# Side-chain substitutions in a minibinder against a bacterial histidine kinase

The target was a bacterial histidine kinase, possibly a single domain of it.

Target sequence: MGRILAVDDEPDMLTLIKMIVEGYSDHQVTTTNNPMEVAELLTKERFDLIITDLKMPGMDGMELLELVKKYENDSLVLMLTAFGSMASAEEAVAKGAFDYISKPFRKEQLLLAIDKAMRWREMALQIKELQGKLEKE

Starting binder: HMTALERRLVDIAAVMASLNLPNVEAYERQIKPVFDILDRGGGQVSPDFKRSMKRRLREILRRQKEANQ

Modelled complex:
């Protein structure tokens, strides 16, 4: 079971994401329609994955990506991008986003991207654990 | 007969190979410590396994770089 933060200024999208993820997986979704709240949320709770819209008023997904990178909690970032925003999605990946999904998306696309992120995160923790064991020698 | 460490490293490589992620730097960040684990594994990692696994990891990285260009 993983902890997911979904950030999107459109409440219907947050509702859809929460319904899909909590209905088809054991992951928990916290939602916010105000990207300015994300910094506070990150101090209160650890999230394995942050799903964010790329274009939002106030703080866009690129600014949010930089904010998340400042927190040393190893949260992965998944970008949601509209048609016509592919160059910005590619820039987000170049700056450290884990992956992106184009809107509109099917539930299977969202669930697959989340599964990939959670599997990658589990693998990364295993590598860190193994590396730590060898450093004690 | 593979050791427990060798089996875990095979599983790690399999996850990397299966995911086809666009973020190539993520692969680089994880492959580097795996090379360290291979070099420092001592008797838990045979020389043949080390050579073969390093080759596999380099190939995974090469394929991801090509797929994302």
């Amino acid at each position: 079971m993983g902890r997911i933060l979904a950030v999107d200024d459109e409440p219907d999208m947050l509702t859809l994401i929460k319904m899909i993820v909590e209905g088809y997986s054991d992951h928990q979704v916290t939602t916010t329609n105000n990207p300015m709240e994300v910094a506070e949320l990150l101090t209160k709770e650890r999230f394995d994955l942050i799903i964010t819209d790329l274009k939002m008023p106030g703080m866009d997904g690129m600014e949010l990506l930089e904010l998340v990178k400042k927190y040393e909690n190893d949260s992965l970032v998944l970008m949601l991008t509209a048609f016509g925003s592919m160059a910005s999605a590619e820039e987000a990946v170049a700056k450290g986003a884990f992956d992106y999904i184009s809107k509109p998306f099917r539930k299977e696309q969202l669930l697959l991207a989340i599964d990939k992120a959670m599997r990658w995160r589990e693998m990364a923790l295993q590598i860190k654990e193994l590396q730590g064991k060898l450093e004690k020698e | 007969h593979m050791t427990a460490l060798e089996r875990r490293l095979v599983d790690i490589a399999a996850v990397m190979a299966s995911l086809n992620l666009p973020n190539v730097e993520a692969y680089e960040r994880q492959i580097k410590p795996v090379f360290d684990i291979l070099d420092r594994g001592g008797g838990q990692v045979s020389p043949d396994f080390k050579r073969s696994m390093k080759r596999r990891l380099r190939e995974i990285l090469r394929r991801q770089k090509e797929a994302n260009q």

All structures and effects described here were predicted by computer, and none was measured.

## Trial 1: P33N

Substituting asparagine for P33, in the binder's second helix, was expected to hurt. The proline had packed against target I127, whereas N33 formed a hydrogen bond to target W120, with the binder in a different pose. The new polar contact apparently did not make up for leaving the original arrangement, and the starting design was kept.

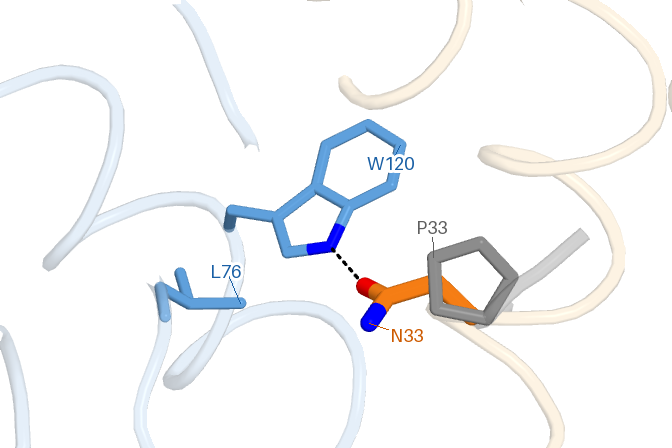
P33N near target L76 and W120, with the old binder overlaid on the new pose, the old side chain gray, the new one orange and target residues blue. Each close-up shows one of several predicted models, with close polar atoms joined by dashes; some don't hold up in repeat predictions, and the text doesn't count them.

## Trial 2: Y27N

The Y27N variant was expected to be a weaker binder than the starting design. Y27, also in helix 2, had rested against target W120, which the smaller asparagine only grazed. Binder A26 lost its contact with W120 too, and binder N23 lost a hydrogen bond to the backbone of target A97. The aromatic ring probably both covered the tryptophan and steadied its own neighbors, so Y27 stayed.

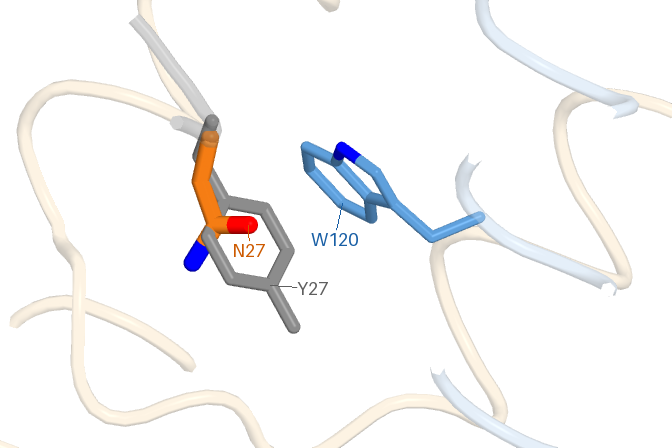
Y27N beside target W120.

## Trial 3: L21F and Q30H

Together, L21F and Q30H were expected to hurt. In the loop between the binder's helices, L21 had touched target F98, K116 and W120, but F21 reached only W120. In helix 2, Q30 had lain against target W120, M123, A124 and I127, while H30 packed against and hydrogen-bonded to W120 alone.

Binder A26 also slipped off W120, and binder N23 moved its hydrogen bond from the backbone of target A97 to that of V93. The two rings may have fitted the surface less well, but their effects could not be separated. Neither was kept.

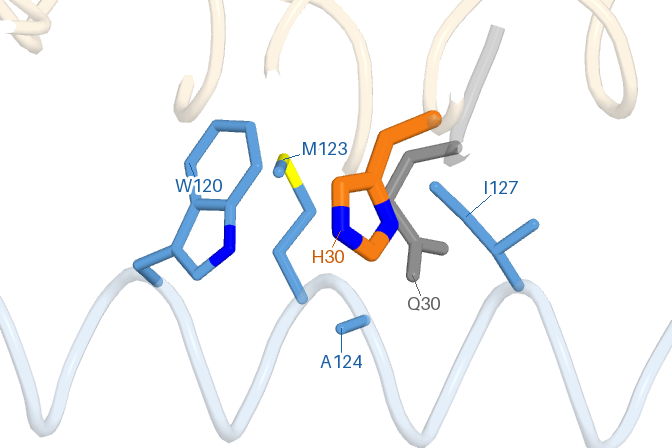
Q30H with target W120, M123, A124 and I127.

## Trial 4: P33K

With P33K, the design was expected to be a much weaker binder. The proline had packed against target I127, but the lysine variant could not be placed reliably on the target, leaving no contacts to explain the loss. The starting design remained the best design so far.

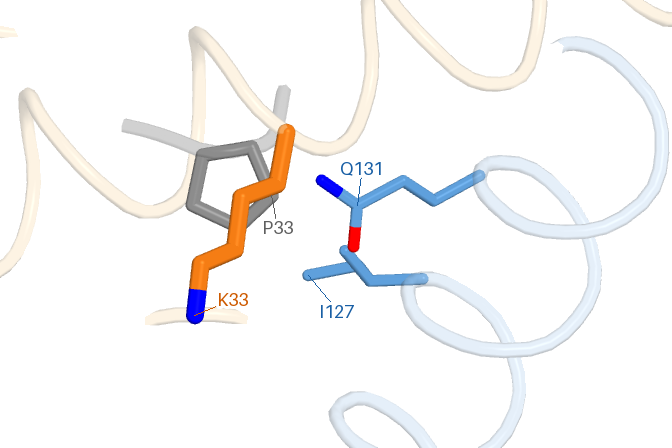
P33K near target I127 and Q131, with the variant overlaid on the earlier pose.

## Trial 5: Q30A and P33K

Combining Q30A with P33K was expected to help. A30 retained only the W120 contact among the target residues that Q30 had touched. K33 packed against target I127, as proline had, and also reached Q131. Lysine can pack in this way because its charge sits at the end of a long hydrocarbon chain.

Since P33K alone had fared so poorly, its effect depended on position 30. Perhaps the smaller alanine let helix 2 settle in a way that accommodated the lysine. Q30A was not tested alone, so the gain belonged to the pair, which was carried forward in the new best design so far.

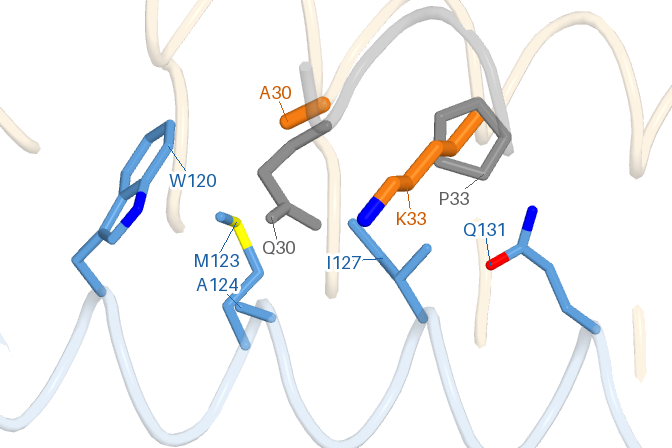
Q30A and P33K with target W120, M123, A124, I127 and Q131.

## Trial 6: I12F

The substitution I12F, in the binder's first helix, was expected to hurt badly. I12 had fitted against target M123 and I127, and with phenylalanine there, no dependable complex emerged. Both side chains are hydrophobic, so the bulk and rigidity of the ring were the likelier problem. Isoleucine was retained.

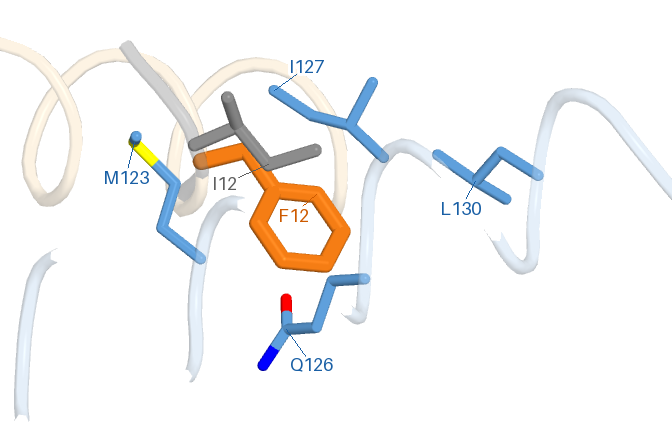
I12F overlaid on the earlier pose, near target M123, Q126, I127 and L130.

## Trial 7: D36E

D36E was expected to make little difference. In helix 2, D36 had only brushed target Q131, and the longer glutamate reached it to form a hydrogen bond. Such a bond may add little when both partners could otherwise bond to water. The substitution was not adopted.

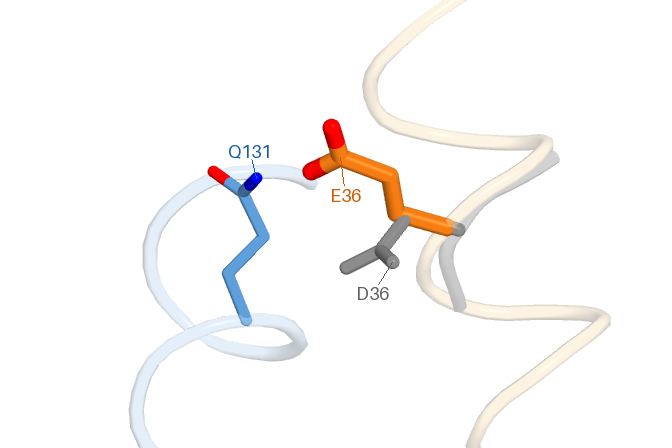
D36E beside target Q131.

## Trial 8: R29E

Reversing a charge in helix 2 with R29E left predicted binding essentially unchanged. Neither arginine nor glutamate made a lasting contact with the target, which probably explained why the sign of the charge did not matter. R29 stayed.

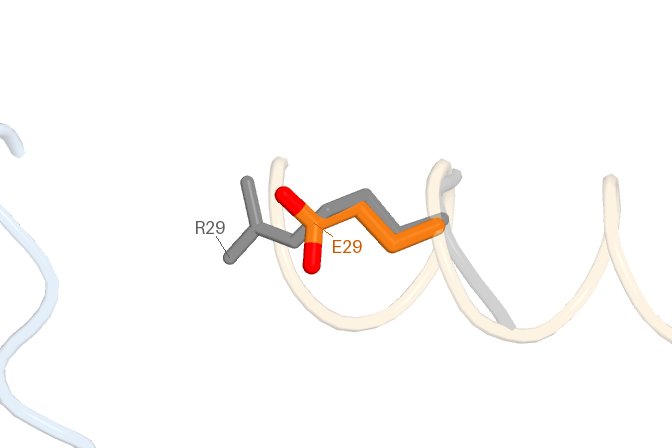
R29E, with no target residue close enough to be drawn.

## Trial 9: L19H

L19H was expected to produce a far weaker binder. At the end of helix 1, L19 had packed against target K116 and W120, while the histidine variant had no trustworthy pose. A flat, polar ring was plausibly a poor match for a site formed by a tryptophan and the hydrocarbon part of a lysine. Leucine was kept.

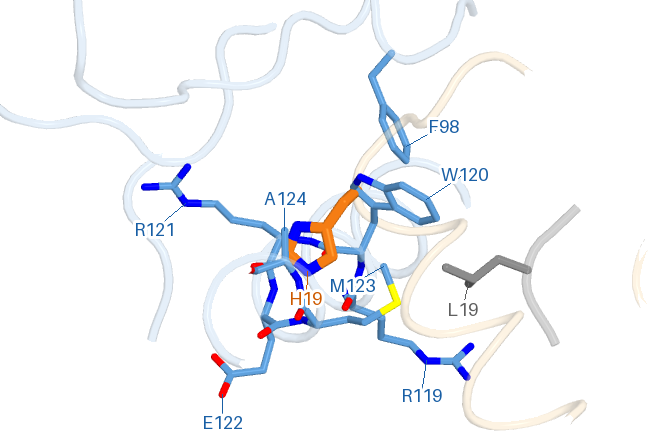
L19H overlaid on the earlier pose, near target residues including F98, R119, W120 and M123.

## Trial 10: R8Y and E25M

The pair R8Y and E25M was expected to hurt severely. R8, in helix 1, had formed a salt bridge with target E129 and packed against L130, although it also lay near the like charge of K133. E25, in helix 2, had made only glancing contact with target A94.

The variant's position on the target was too uncertain to interpret. Tyrosine could not replace the salt bridge, which offered one explanation, but E25M might also have contributed. Both were discarded.

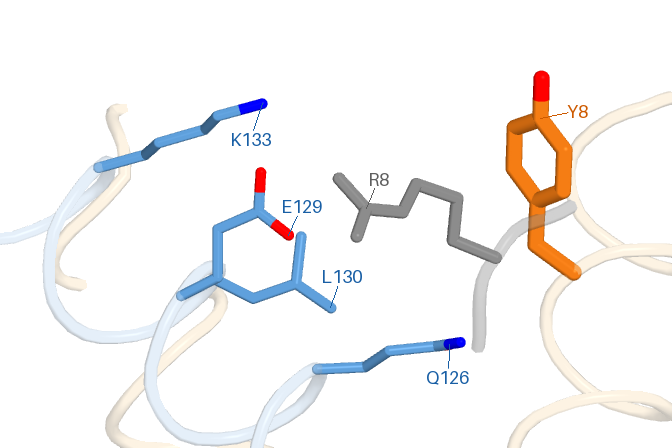
R8Y overlaid on the earlier pose, near target Q126, E129, L130 and K133.

## Trial 11: A26M

The A26M variant was expected to be a stronger binder than the best design so far. Near the start of helix 2, A26 had touched only target W120, whereas M26 lay against both W120 and F98. The backbone of binder L19 also gained a hydrogen bond to target K116.

Methionine is long, flexible and nonpolar, and it probably filled space beside the two aromatic rings that alanine had left open. A26M was carried forward alongside Q30A and P33K.

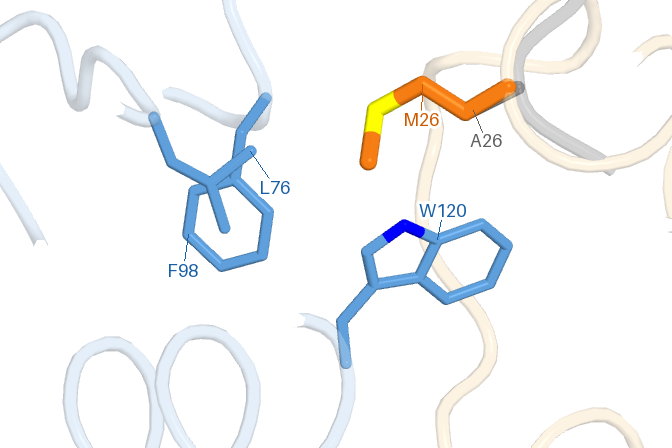
A26M with target L76, F98 and W120.

## Trial 12: V15S and N20Y

Introducing V15S and N20Y was expected to hurt greatly. V15, in helix 1, had packed against target M123, which serine scarcely reached. In the loop, N20 had merely skimmed target K116, while Y20 lay against F98 and W120.

The pose shifted as well. Binder L5 moved from target L130 to L134, and binder L9 met target I127 and L130. Binder S18 lost its hydrogen bond to target R119, and binder L19 stopped packing against target K116. The new hydrophobic contacts seemingly did not repay these losses. Either substitution could have driven the shift, and neither was retained.

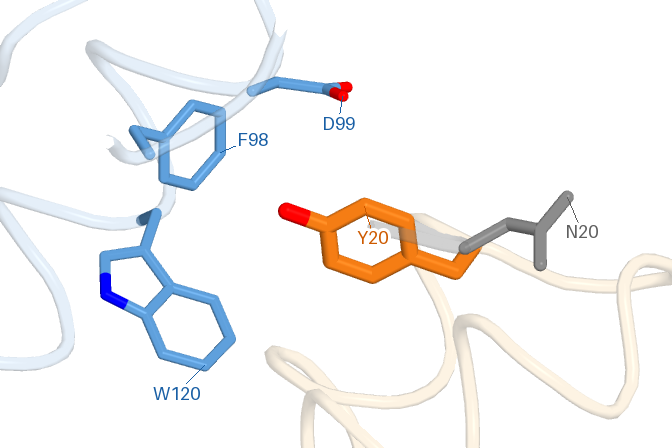
N20Y with target F98, D99 and W120.

## Trial 13: I12L

With I12L, the design was expected to bind about as well as before. Leucine preserved the contact with target M123 and exchanged I127 for Q126. Considered with I12F, this suggested that the site accepted different branching in an aliphatic side chain more readily than a larger ring. The best design so far kept I12.

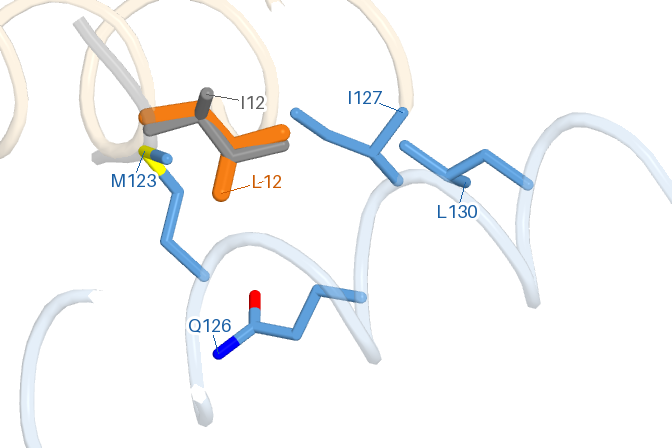
I12L with target M123, Q126, I127 and L130.

## Trial 14: M16H and L21V

A much weaker binder was expected from M16H with L21V. In helix 1, M16 had packed against target M123, and H16 touched both M123 and W120. In the loop, the shorter V21 held on to target F98 and W120 but no longer reached K116.

Binder L19 lost its backbone hydrogen bond to target K116 and its packing against R119. Meanwhile, the backbone of binder N20 bonded to K116, and binder R40 formed a salt bridge with target E135. A polar ring on a hydrophobic surface, looser packing in the loop, or both might have outweighed these gains. The pair was dropped.

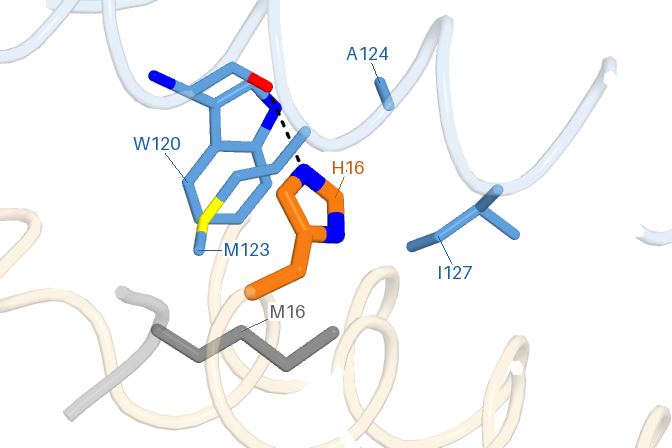
M16H with target W120, M123, A124 and I127.

## Trial 15: A30T and I37M

Two substitutions in helix 2, A30T and I37M, were expected neither to help nor to hurt appreciably. T30 packed against target W120 as alanine had, and M37 matched the contacts of isoleucine with target I127, L130, Q131 and L134. Binder M16 gained contact with target W120, while binder V34 lost contact with target I127. These small changes may have balanced out, and the pair was not adopted.

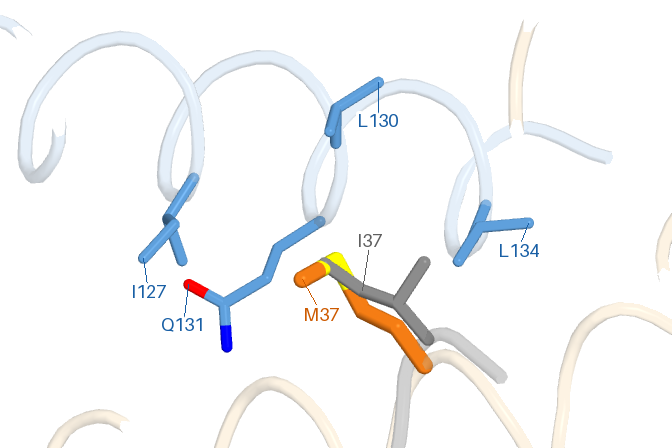
I37M with target I127, L130, Q131 and L134.

## Trial 16: R40Q

R40Q was expected to have almost no effect. Late in helix 2, R40 had made only marginal contact with target L134 and E135, and glutamine just brushed L134. The positive charge appeared to contribute little at this edge of the interface. R40 was left in place.

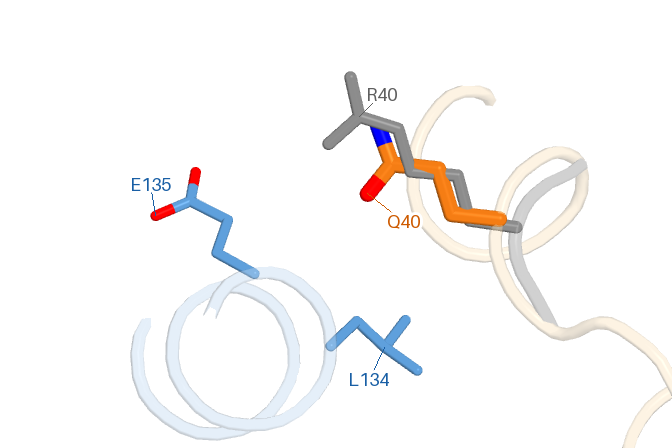
R40Q near target L134 and E135.

## Trial 17: L19F and M26N

L19F combined with M26N was expected to hurt substantially. L19 had packed against target K116, R119 and W120, with its backbone hydrogen-bonded to K116, and M26 had spanned target F98 and W120. No reliable pose was found for the variant. Crowding by phenylalanine and the loss of nonpolar packing with asparagine were both plausible causes, but neither was isolated. The pair was not kept.

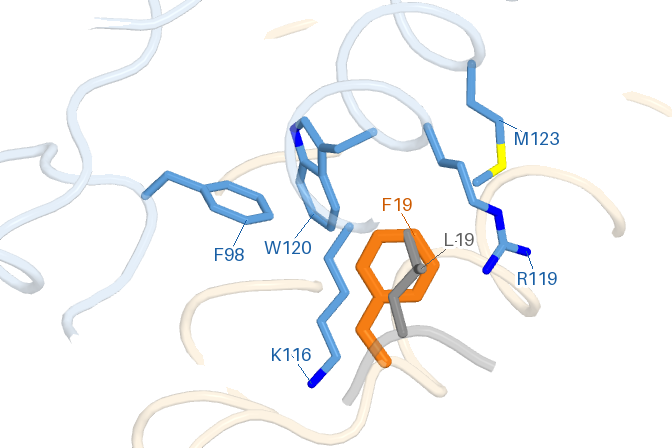
L19F with target F98, K116, R119, W120 and M123.

## The final design

The best design overall came from trial 11 and carried A26M, Q30A and P33K. It was expected to be a much stronger binder than the starting design, and its interface was modelled with confidence.

Final binder: HMTALERRLVDIAAVMASLNLPNVEMYERAIKKVFDILDRGGGQVSPDFKRSMKRRLREILRRQKEANQ

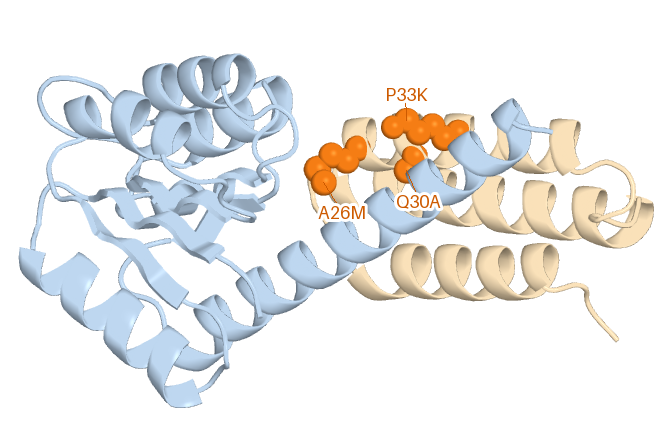
The final complex, with the target pale blue, the binder pale orange and the side chains that differ from the start shown as orange spheres.

## What the target wants from a binder

The predictions favored close, largely nonpolar packing around target W120 and its neighbors F98 and K116. Binder L19, L21, M26, Y27 and A30 covered this patch. The preferred side chains were leucine at 19, a long nonpolar chain at 26 and an aromatic ring at 27. Leucine also looked safest at 21, although its replacements were only tested in pairs. A small residue at 30 went with lysine at 33, and the two are best treated as a unit.

The interface continued along target M123, I127, L130 and L134, met by binder L5, I12, V15, M16, V34 and I37. Medium-sized nonpolar side chains suited this stripe, with leucine tolerated at 12 and methionine at 37, the latter alongside A30T. Polar contacts bordered it and the W120 patch, including binder R8 with target E129, binder S18 with target R119, and binder N23 with the backbone of target V93 and A97. The substitutions tried at binder positions 29, 36 and 40 mattered little.

The predictions argued against a bulky ring at 12, histidine at 19, asparagine at 27 or 33, and lysine at 33 while glutamine remained at 30. They also suggested that an extra hydrogen bond or salt bridge was not worth disturbing the hydrophobic fit.